Designing a minibinder against an N-acetyltransferase

The binder covers a strand near the N-terminus of this N-acetyltransferase, along with the neighbouring loops. That surface mixes aromatic and aliphatic side chains with several charged ones.

Target sequence: MKNLNKRFFMVFIHSTANVAKEAKIGEETKVWQNVQIREFANIGKNCILSKDVYIAENVSIGARCKIQNSVSVFQGVTLEDDVFVGPNVAFTNDKIPRAFNENWEITPTLVRKGASIGANATIVCGVTIGKYAMVAAGSVVTKDVEDYSLVIGNPAKHYSYIDKMGNKVNAKPN

Starting binder, 63 residues: SMLKVMVVEKEDQQRVKEAFEAAGYRAEIKDVPELGEHQVIAYIDDTEEDEDRARRIFAEAMA

Backbone model:
Amino acid sequence: MKNLNKRFFMVFIHSTANVAKEAKIGEETKVWQNVQIREFANIGKNCILSKDVYIAENVSIGARCKIQNSVSVFQGVTLEDDVFVGPNVAFTNDKIPRAFNENWEITPTLVRKGASIGANATIVCGVTIGKYAMVAAGSVVTKDVEDYSLVIGNPAKHYSYIDKMGNKVNAKPN
Amino acid sequence: SMLKVMVVEKEDQQRVKEAFEAAGYRAEIKDVPELGEHQVIAYIDDTEEDEDRARRIFAEAMA
């Protein structure tokens, strides 16, 4: 009979990835080529971190997230469970960036459960992307995105409501 | 190659390492005090077949 107090799990890390020893990675998460994971990052279970992804210090990422190629998840960004981040999505964390400002402050971003961010979208910091929302590819998000909203454009604007599977619907799901 | 990083109890590290070595994989014991973790690292191919095989080896060793 197994000792029910024993804790064991596995993680898959490509040999080219650089993972700080203080970073915590949940079970069954796969870390692909040239990924960098900084100190005290906390990554949930069953995630996929695709090649060239950067996870900054102290970043929290939930379970079952898919973060595609070349995304940087900067300090101040939080991803909840079941978030999809398409390739080359740009997050920001400094509302007033000036190279000479040594006292700049992080402006946070929250991506809620089940949200999807399409390829090459830009997420200007200080927003919450609502549950099961979808940001269309190439969009520039400058304001909060409502739960179950599909937003498109620069600046991104509400186009329609969608259900959890991404199908357009006439009214906001419960 | 892909690293299969297995977090286990210290008492299980040697058994897991030996199970992977018996199956033909390079494996190493690694302790990570910063996380309070005792690990075994196996070097596998990045194929679905090798991932599945590695899962079976680990499951059997921990049974």
């Amino acid at each position: 009979m197994k000792n029910l107090n024993k804790r064991f799990f596995m993680v898959f890390i490509h040999s080219t990835a650089n993972v700080a020893k203080e970073a915590k990675i949940g079970e069954e998460t796969k870390v692909w080529q040239n990924v960098q994971i900084r100190e005290f990052a906390n990554i949930g279970k069953n995630c996929i971190l695709s090649k060239d992804v950067y996870i900054a210090e102290n970043v929290s990422i939930g379970a079952r997230c898919k973060i595609q190629n070349s995304v940087s998840v900067f300090q101040g960004v939080t991803l909840e469970d079941d978030v999809f981040v398409g390739p080359n999505v740009a997050f920001t964390n400094d509302k007033i960036p000036r190279a000479f400002n040594e006292n700049w402050e992080i402006t946070p971003t929250l991506v809620r459960k089940g949200a999807s961010i399409g390829a090459n979208a830009t997420i200007v910091c200080g927003v919450t992307i609502g549950k099961y929302a979808m940001v269309a590819a190439g969009s520039v998000v400058t304001k909060d995105v409502e739960d179950y909203s599909l937003v498109i454009g620069n600046p991104a604007k509400h186009y329609s409501y969608i259900d959890k599977m991404g199908n357009k619907v006439n009214a906001k799901p419960n | 190659s892909m690293l299969k990083v297995m977090v286990v109890e210290k008492e299980d590290q040697q058994r897991v390492k030996e199970a992977f070595e018996a199956a033909g994989y390079r494996a190493e014991i690694k302790d990570v005090p910063e996380l309070g973790e005792h690990q075994v690292i196996a070097y596998i191919d990045d194929t679905e077949e090798d991932e599945d095989r590695a899962r079976r080896i680990f499951a059997e060793a921990m049974a």

Nothing here is measured: the structures are predictions, and every statement about binding is inferred from them.

The binder's first strand pairs with the target strand running from Phe9 to His14, while its second helix lies over target Phe8, Met10 and Phe12. Each round makes several replacements in the parent, the best design so far. Numbered residues belong to the binder unless marked as the target's.

Round 1. What follows from Ser1 to Asn, Leu3 to Ile and Asp46 to Ser?

Result: A predicted loss. In the parent, Ser1 hydrogen-bonds to target Ser15, Leu3 pairs with target Ile13, and loop residue Asp46 rests against target Trp32. The variant cannot be placed reliably, so its contacts are unknown.

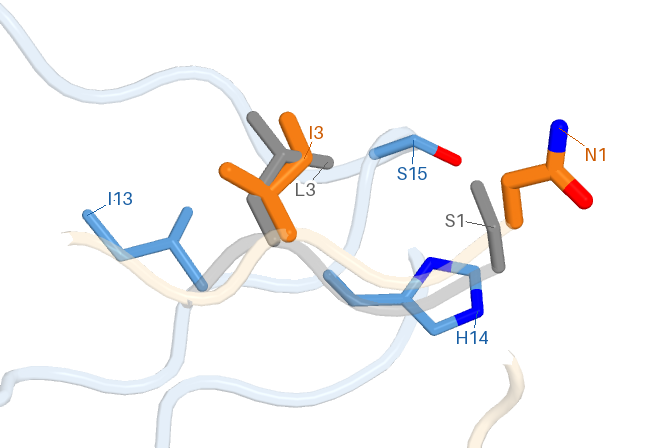
Leu3 to Ile and Ser1 to Asn near target Ile13, His14 and Ser15, with old side chains gray, new ones orange and target residues blue. These views use one predicted model apiece and draw its polar contacts as dashes; the discussion ignores those that don't recur across predictions.

Round 2. How do Leu3 to Ala, Val7 to Phe, Ile44 to Trp and Glu51 to Tyr fare?

Result: Predicted affinity is lower, and the binding position is uncertain. Val7 originally meets target Phe9, while Ile44 and Glu51 meet target Phe12. Three added rings may crowd these aromatic neighbours.

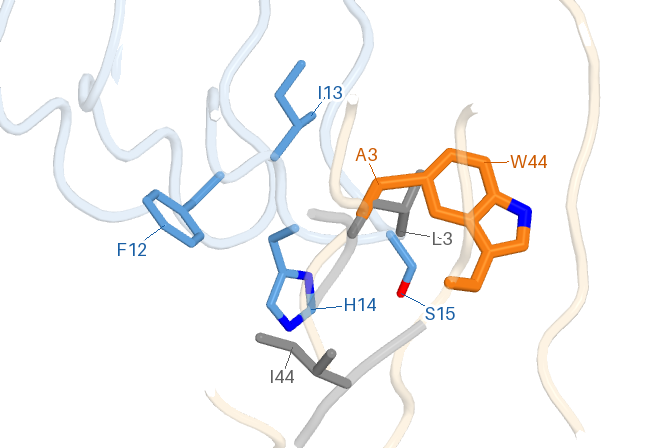
Leu3 to Ala and Ile44 to Trp, with target Phe12, Ile13, His14 and Ser15.

Round 3. What about Leu3 to Met, Val5 to Ala and Ala63 to Gly?

Result: The variant is predicted to bind worse, with no dependable placement. Val5 sits against target Val11 and Ile13, and alanine offers less nonpolar surface and favors strands less. Terminal Ala63 only grazes the target in the parent.

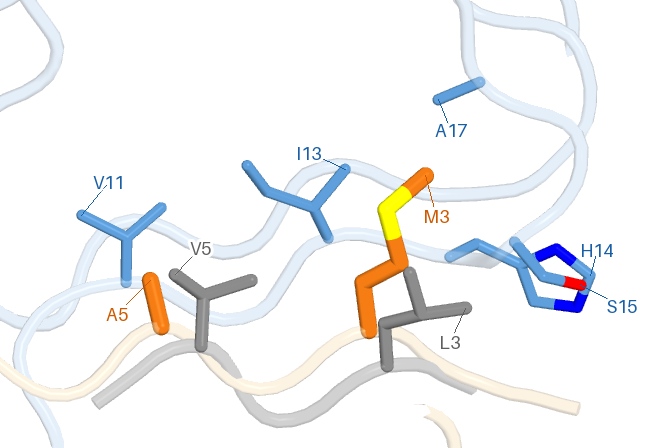
Leu3 to Met and Val5 to Ala, with target Val11, Ile13, His14, Ser15 and Ala17.

Round 4. What do Met2 to Arg, Glu34 to Met and Met62 to Phe do?

Result: They are predicted to weaken binding, and the complex is poorly defined. Met2 nestles among target Phe12, Ile13, His14 and Trp32, where a charge may be unwelcome. Methionine also cannot keep the Glu34 salt bridge to target Lys21.

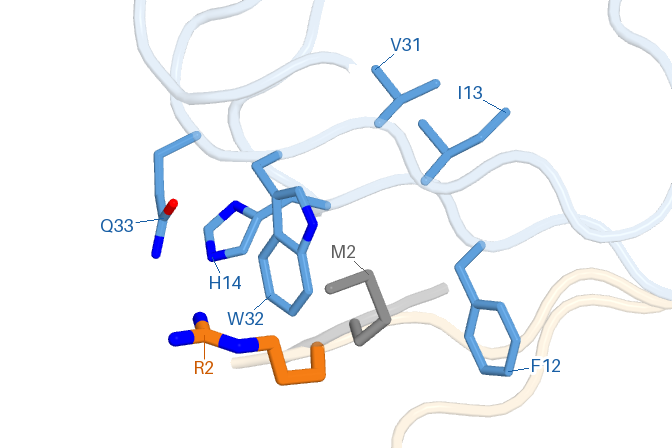
Met2 to Arg, with target Phe12, Ile13, His14, Val31, Trp32 and Gln33.

Round 5. Where do Leu3 to Phe, Val8 to Ile and Leu35 to Tyr lead?

Result: To a predicted loss, without a trustworthy arrangement. Leu3 lies against target Ile13 and Ser15, and loop residue Leu35 against target Ala23. Rings may fit these spots poorly.

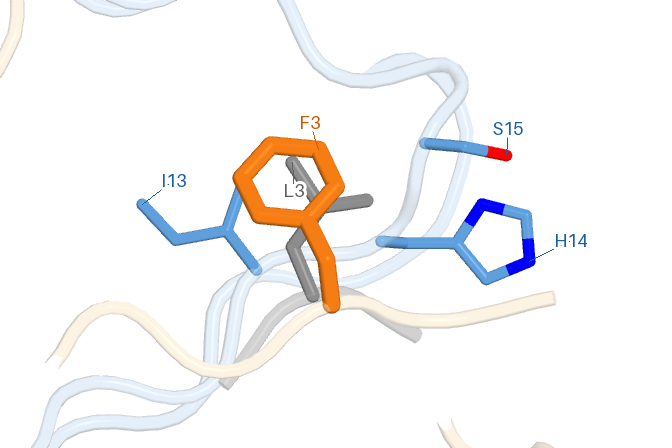
Leu3 to Phe beside target Ile13, His14 and Ser15.

Round 6. What happens with Met2 to Asp and Val5 to Glu?

Result: Predicted affinity is lower, and no reliable complex emerges. Both replacements put acids into largely nonpolar contacts along the first strand, where shedding water would probably be costly.

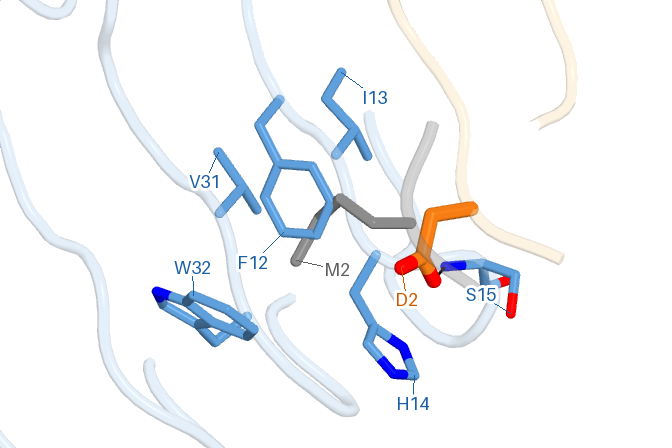
Met2 to Asp, with target Phe12, Ile13, His14, Ser15, Val31 and Trp32.

Round 7. How does the parent respond to Leu3 to Val, Asp46 to Ser and Met62 to Arg?

Result: Binding is predicted to weaken, and the placement is doubtful. The first two shorten side chains that touch the target. The third puts a charge where Met62, late in the second helix, meets target Phe8.

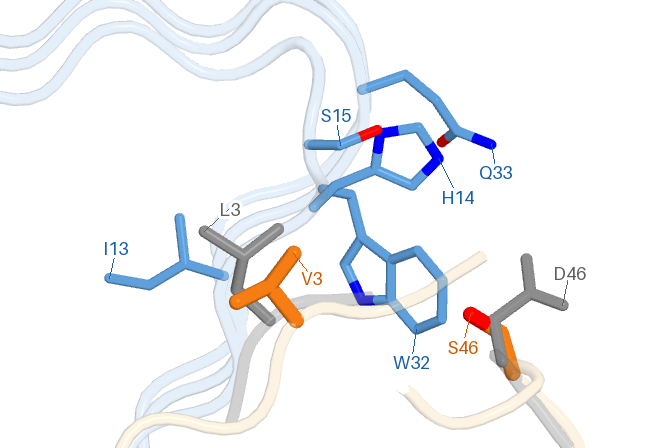
Leu3 to Val and Asp46 to Ser, with target Ile13, His14, Ser15, Trp32 and Gln33.

Round 8. What comes of Val5 to Phe and Glu9 to Trp?

Result: A predicted loss, with the geometry unresolved. Phenylalanine may be too large beside target Val11 and Ile13, and tryptophan removes an acid next to target Lys6. The starting design remains the parent.

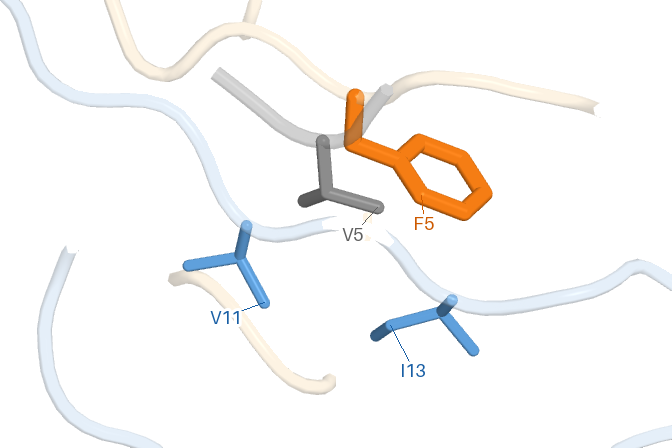
Val5 to Phe beside target Val11 and Ile13.

Round 9. What do Val8 to Arg, Glu51 to Met, Phe58 to Leu and Ala63 to Gln bring?

Result: A large predicted gain, making this the new parent. In the second helix, Met51 gives up the glutamate's salt bridge to target Lys30 but touches target Trp32 as well as Phe12, a plausible setting for a flexible nonpolar chain. Leu58 keeps target Phe8 and Met10 while losing Phe9. Arg8 lies along target Arg7 with a backbone hydrogen bond, and Gln63 makes no lasting contact.

The binder also shifts, so Met2 pairs with target Ile13 in place of Leu3. No single replacement can take the credit.

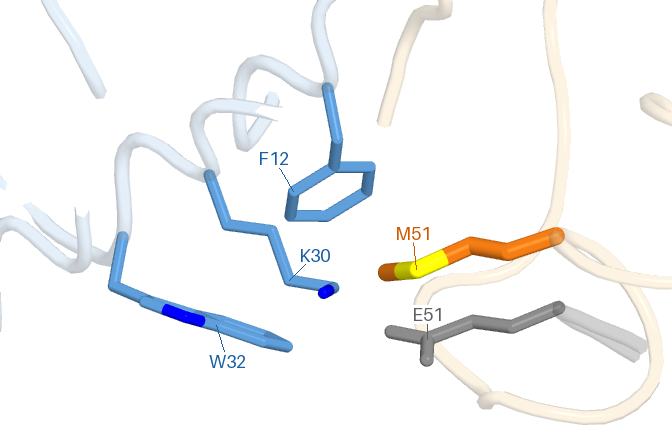
Glu51 to Met, with target Phe12, Lys30 and Trp32.

Round 10. What is the effect of Leu3 to Arg and Met6 to Ile?

Result: The design is predicted to bind far better and becomes the parent. Arg3 keeps leucine's contacts with target Met10 and Phe12, presumably through its long hydrocarbon stem. Ile6 still pairs with target Phe9 but leaves target Val11, and its branched shape may steady the strand. Elsewhere, Glu37 gains a salt bridge to target Lys24, and Asp46 trades a hydrogen bond with target His14 for one with Ser15.

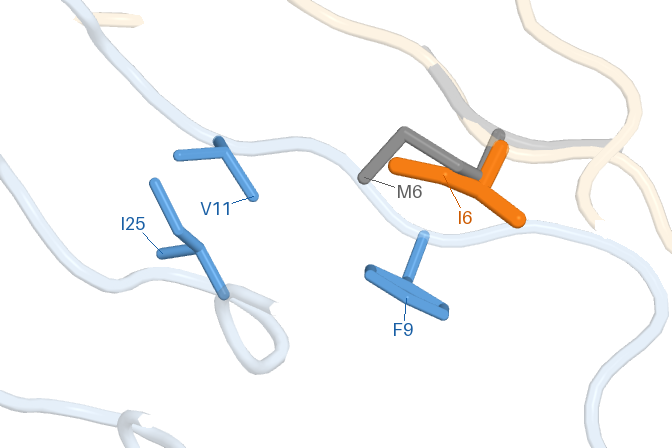
Met6 to Ile, with target Phe9, Val11 and Ile25.

Round 11. How do Ile6 to Pro, Arg8 to Ser and Glu37 to Gly fare?

Result: Predicted affinity is much lower, and the binder has no reliable position. Proline lacks the backbone NH used in strand pairing, which may disrupt the link to target Phe9. Glycine cannot form the salt bridge to target Lys24.

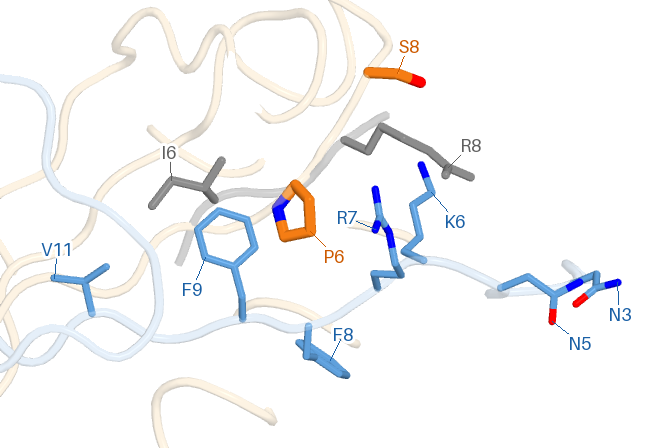
Ile6 to Pro and Arg8 to Ser, with target Asn3, Asn5, Lys6, Arg7, Phe8, Phe9 and Val11.

Round 12. What about Arg3 to Phe and Met51 to Trp?

Result: A predicted loss. Both rings keep the earlier contacts, including target Met10 and Phe12, and Trp51 adds target Lys30. The contacts do not explain the decline.

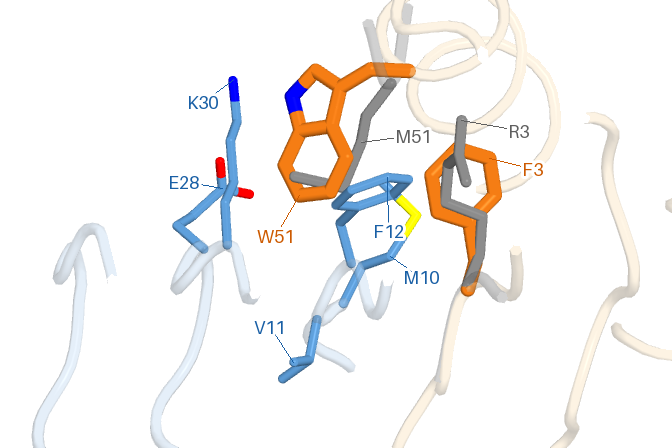
Met51 to Trp and Arg3 to Phe, with target Met10, Val11, Phe12, Glu28 and Lys30.

Round 13. What follows from Arg8 to His, Leu35 to Gly and Leu58 to Val?

Result: Binding is predicted to weaken sharply. His8 holds on to target Arg7 but loses the hydrogen bond to target Asn5, and Val58 keeps leucine's partners. Gly35 lets go of target Glu22 and Lys24, and the Glu37 salt bridge disappears, suggesting that this flank loosens.

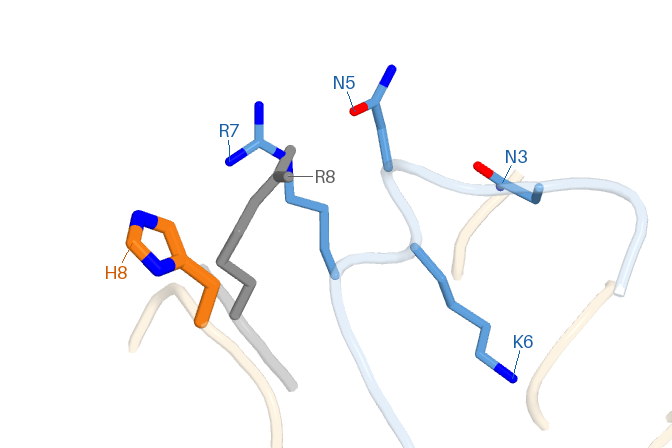
Arg8 to His, with target Asn3, Asn5, Lys6 and Arg7.

Round 14. What do Arg8 to Gly, Leu35 to His and Met62 to Leu do?

Result: The variant is predicted to bind far worse. His35 adds a hydrogen bond to the backbone of target Lys21. However, Gly8 and Leu62 both lose their hold on target Arg7, which may matter more. The binder shifts, and Met2 no longer pairs with target Ile13.

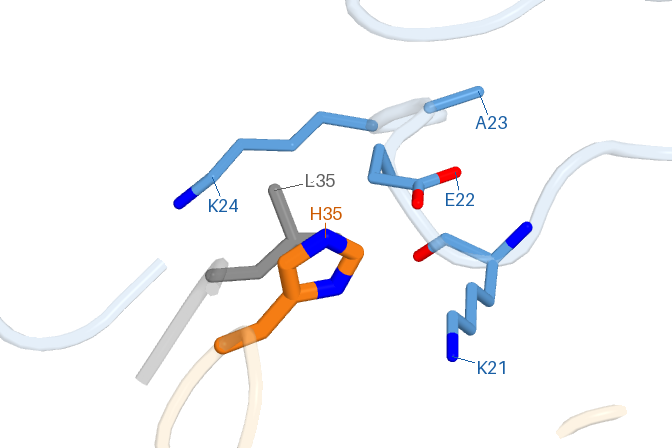
Leu35 to His, with target Lys21, Glu22, Ala23 and Lys24.

Round 15. What happens with Arg3 to Tyr, Val7 to Met, Arg15 to Leu and Asp46 to Glu?

Result: A large predicted loss. Tyr3 keeps target Phe12 but loses Met10, and the longer Glu46 drops aspartate's hydrogen bonds to target Ser15. Met7 stays peripheral. Leu15, in the first helix, removes a like-charge pairing with target Arg7, apparently without making up the difference.

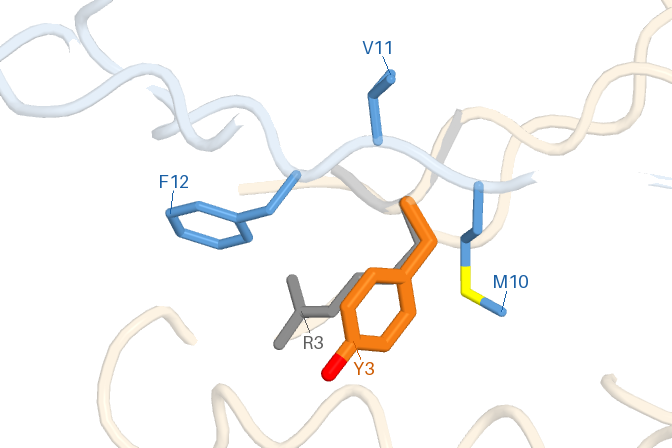
Arg3 to Tyr, with target Met10, Val11 and Phe12.

Round 16. Where do Val32 to Trp, Glu34 to Arg and Met62 to Gln lead?

Result: Predicted affinity is far lower, with no dependable placement. Polar glutamine may suit target Phe8 less well than methionine does. Arg34 could complement target Glu22, but target Lys21 and Lys24 are nearby. Val32 only brushes the target in the parent.

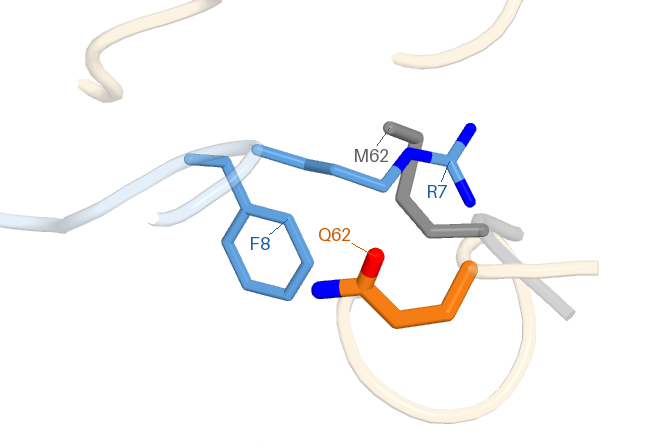
Met62 to Gln near target Arg7 and Phe8, with the variant laid onto the parent's pose.

Round 17. What comes of Lys4 to Ala, Arg8 to Val and Tyr43 to Asp?

Result: A predicted gain, and this design is kept. Lys4 pairs with target Val11 and touches Ile13 in the parent, whereas Ala4 faces target Met10 and Phe12, where a small nonpolar group plausibly fits. Val8 gives up arginine's hydrogen bonds, and position 43, in the third strand, has no steady contact before or after.

The strand returns to its starting alignment, with Ser1 bonded to target Ser15. Ser1 regains those bonds in round 14 too, so they alone do not explain the gain.

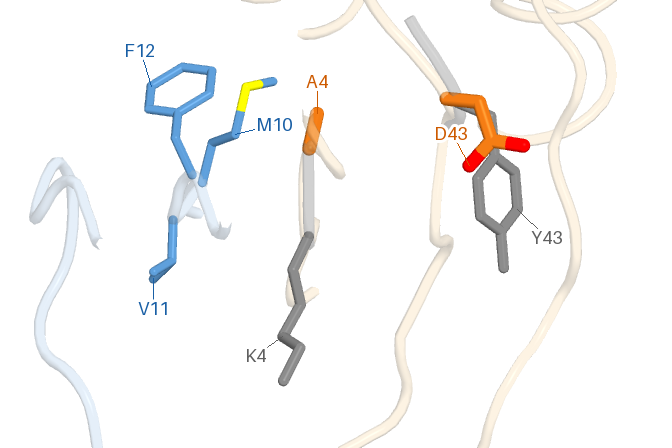
Lys4 to Ala and Tyr43 to Asp, with target Met10, Val11 and Phe12, and the parent laid onto the variant's pose.

The round 17 design is the best overall, with a confidently modelled interface and much higher predicted affinity than the start. It carries Arg3, Ala4, Ile6, Asp43, Met51, Leu58 and Gln63, with the original Val8 restored.

Final binder: SMRAVIVVEKEDQQRVKEAFEAAGYRAEIKDVPELGEHQVIADIDDTEEDMDRARRILAEAMQ

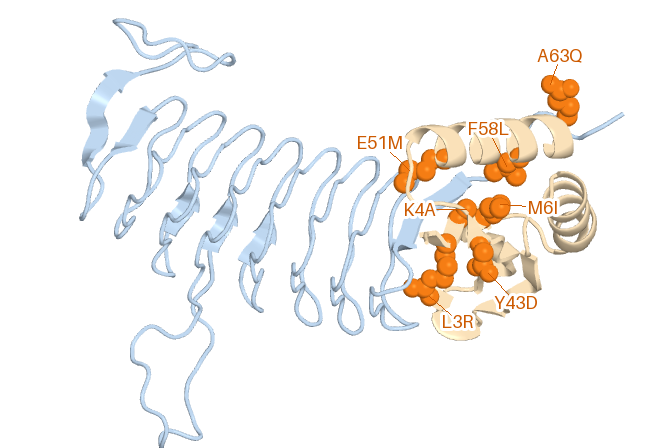
The final complex, with the target pale blue, the binder pale orange and side chains that differ from the start as orange spheres.

For this target, the predictions favor an intact edge strand, with Ser1, Arg3, Val5 and Val7 pairing with target Ser15, Ile13, Val11 and Phe9. Arg3 also hydrogen-bonds to the backbone of target His14 and Ala17. Nonpolar, nonaromatic side chains at positions 2, 4, 6, 44, 51, 58 and 62 cover target Phe8, Met10, Phe12 and Trp32, while Leu35 rests on the loop at target Glu22 and Ala23. Acids suit the rim: Glu11 and Asp12 meet target Lys6, Glu34 meets target Lys21, and Glu48 meets target Lys30.

The predictions discourage proline in the pairing strand, charges at positions 2 and 5, rings at 3, 5 and 51, and giving up Leu35, Asp46 or Met62. Because no replacement is tested alone, these are patterns across combinations rather than rules for single residues.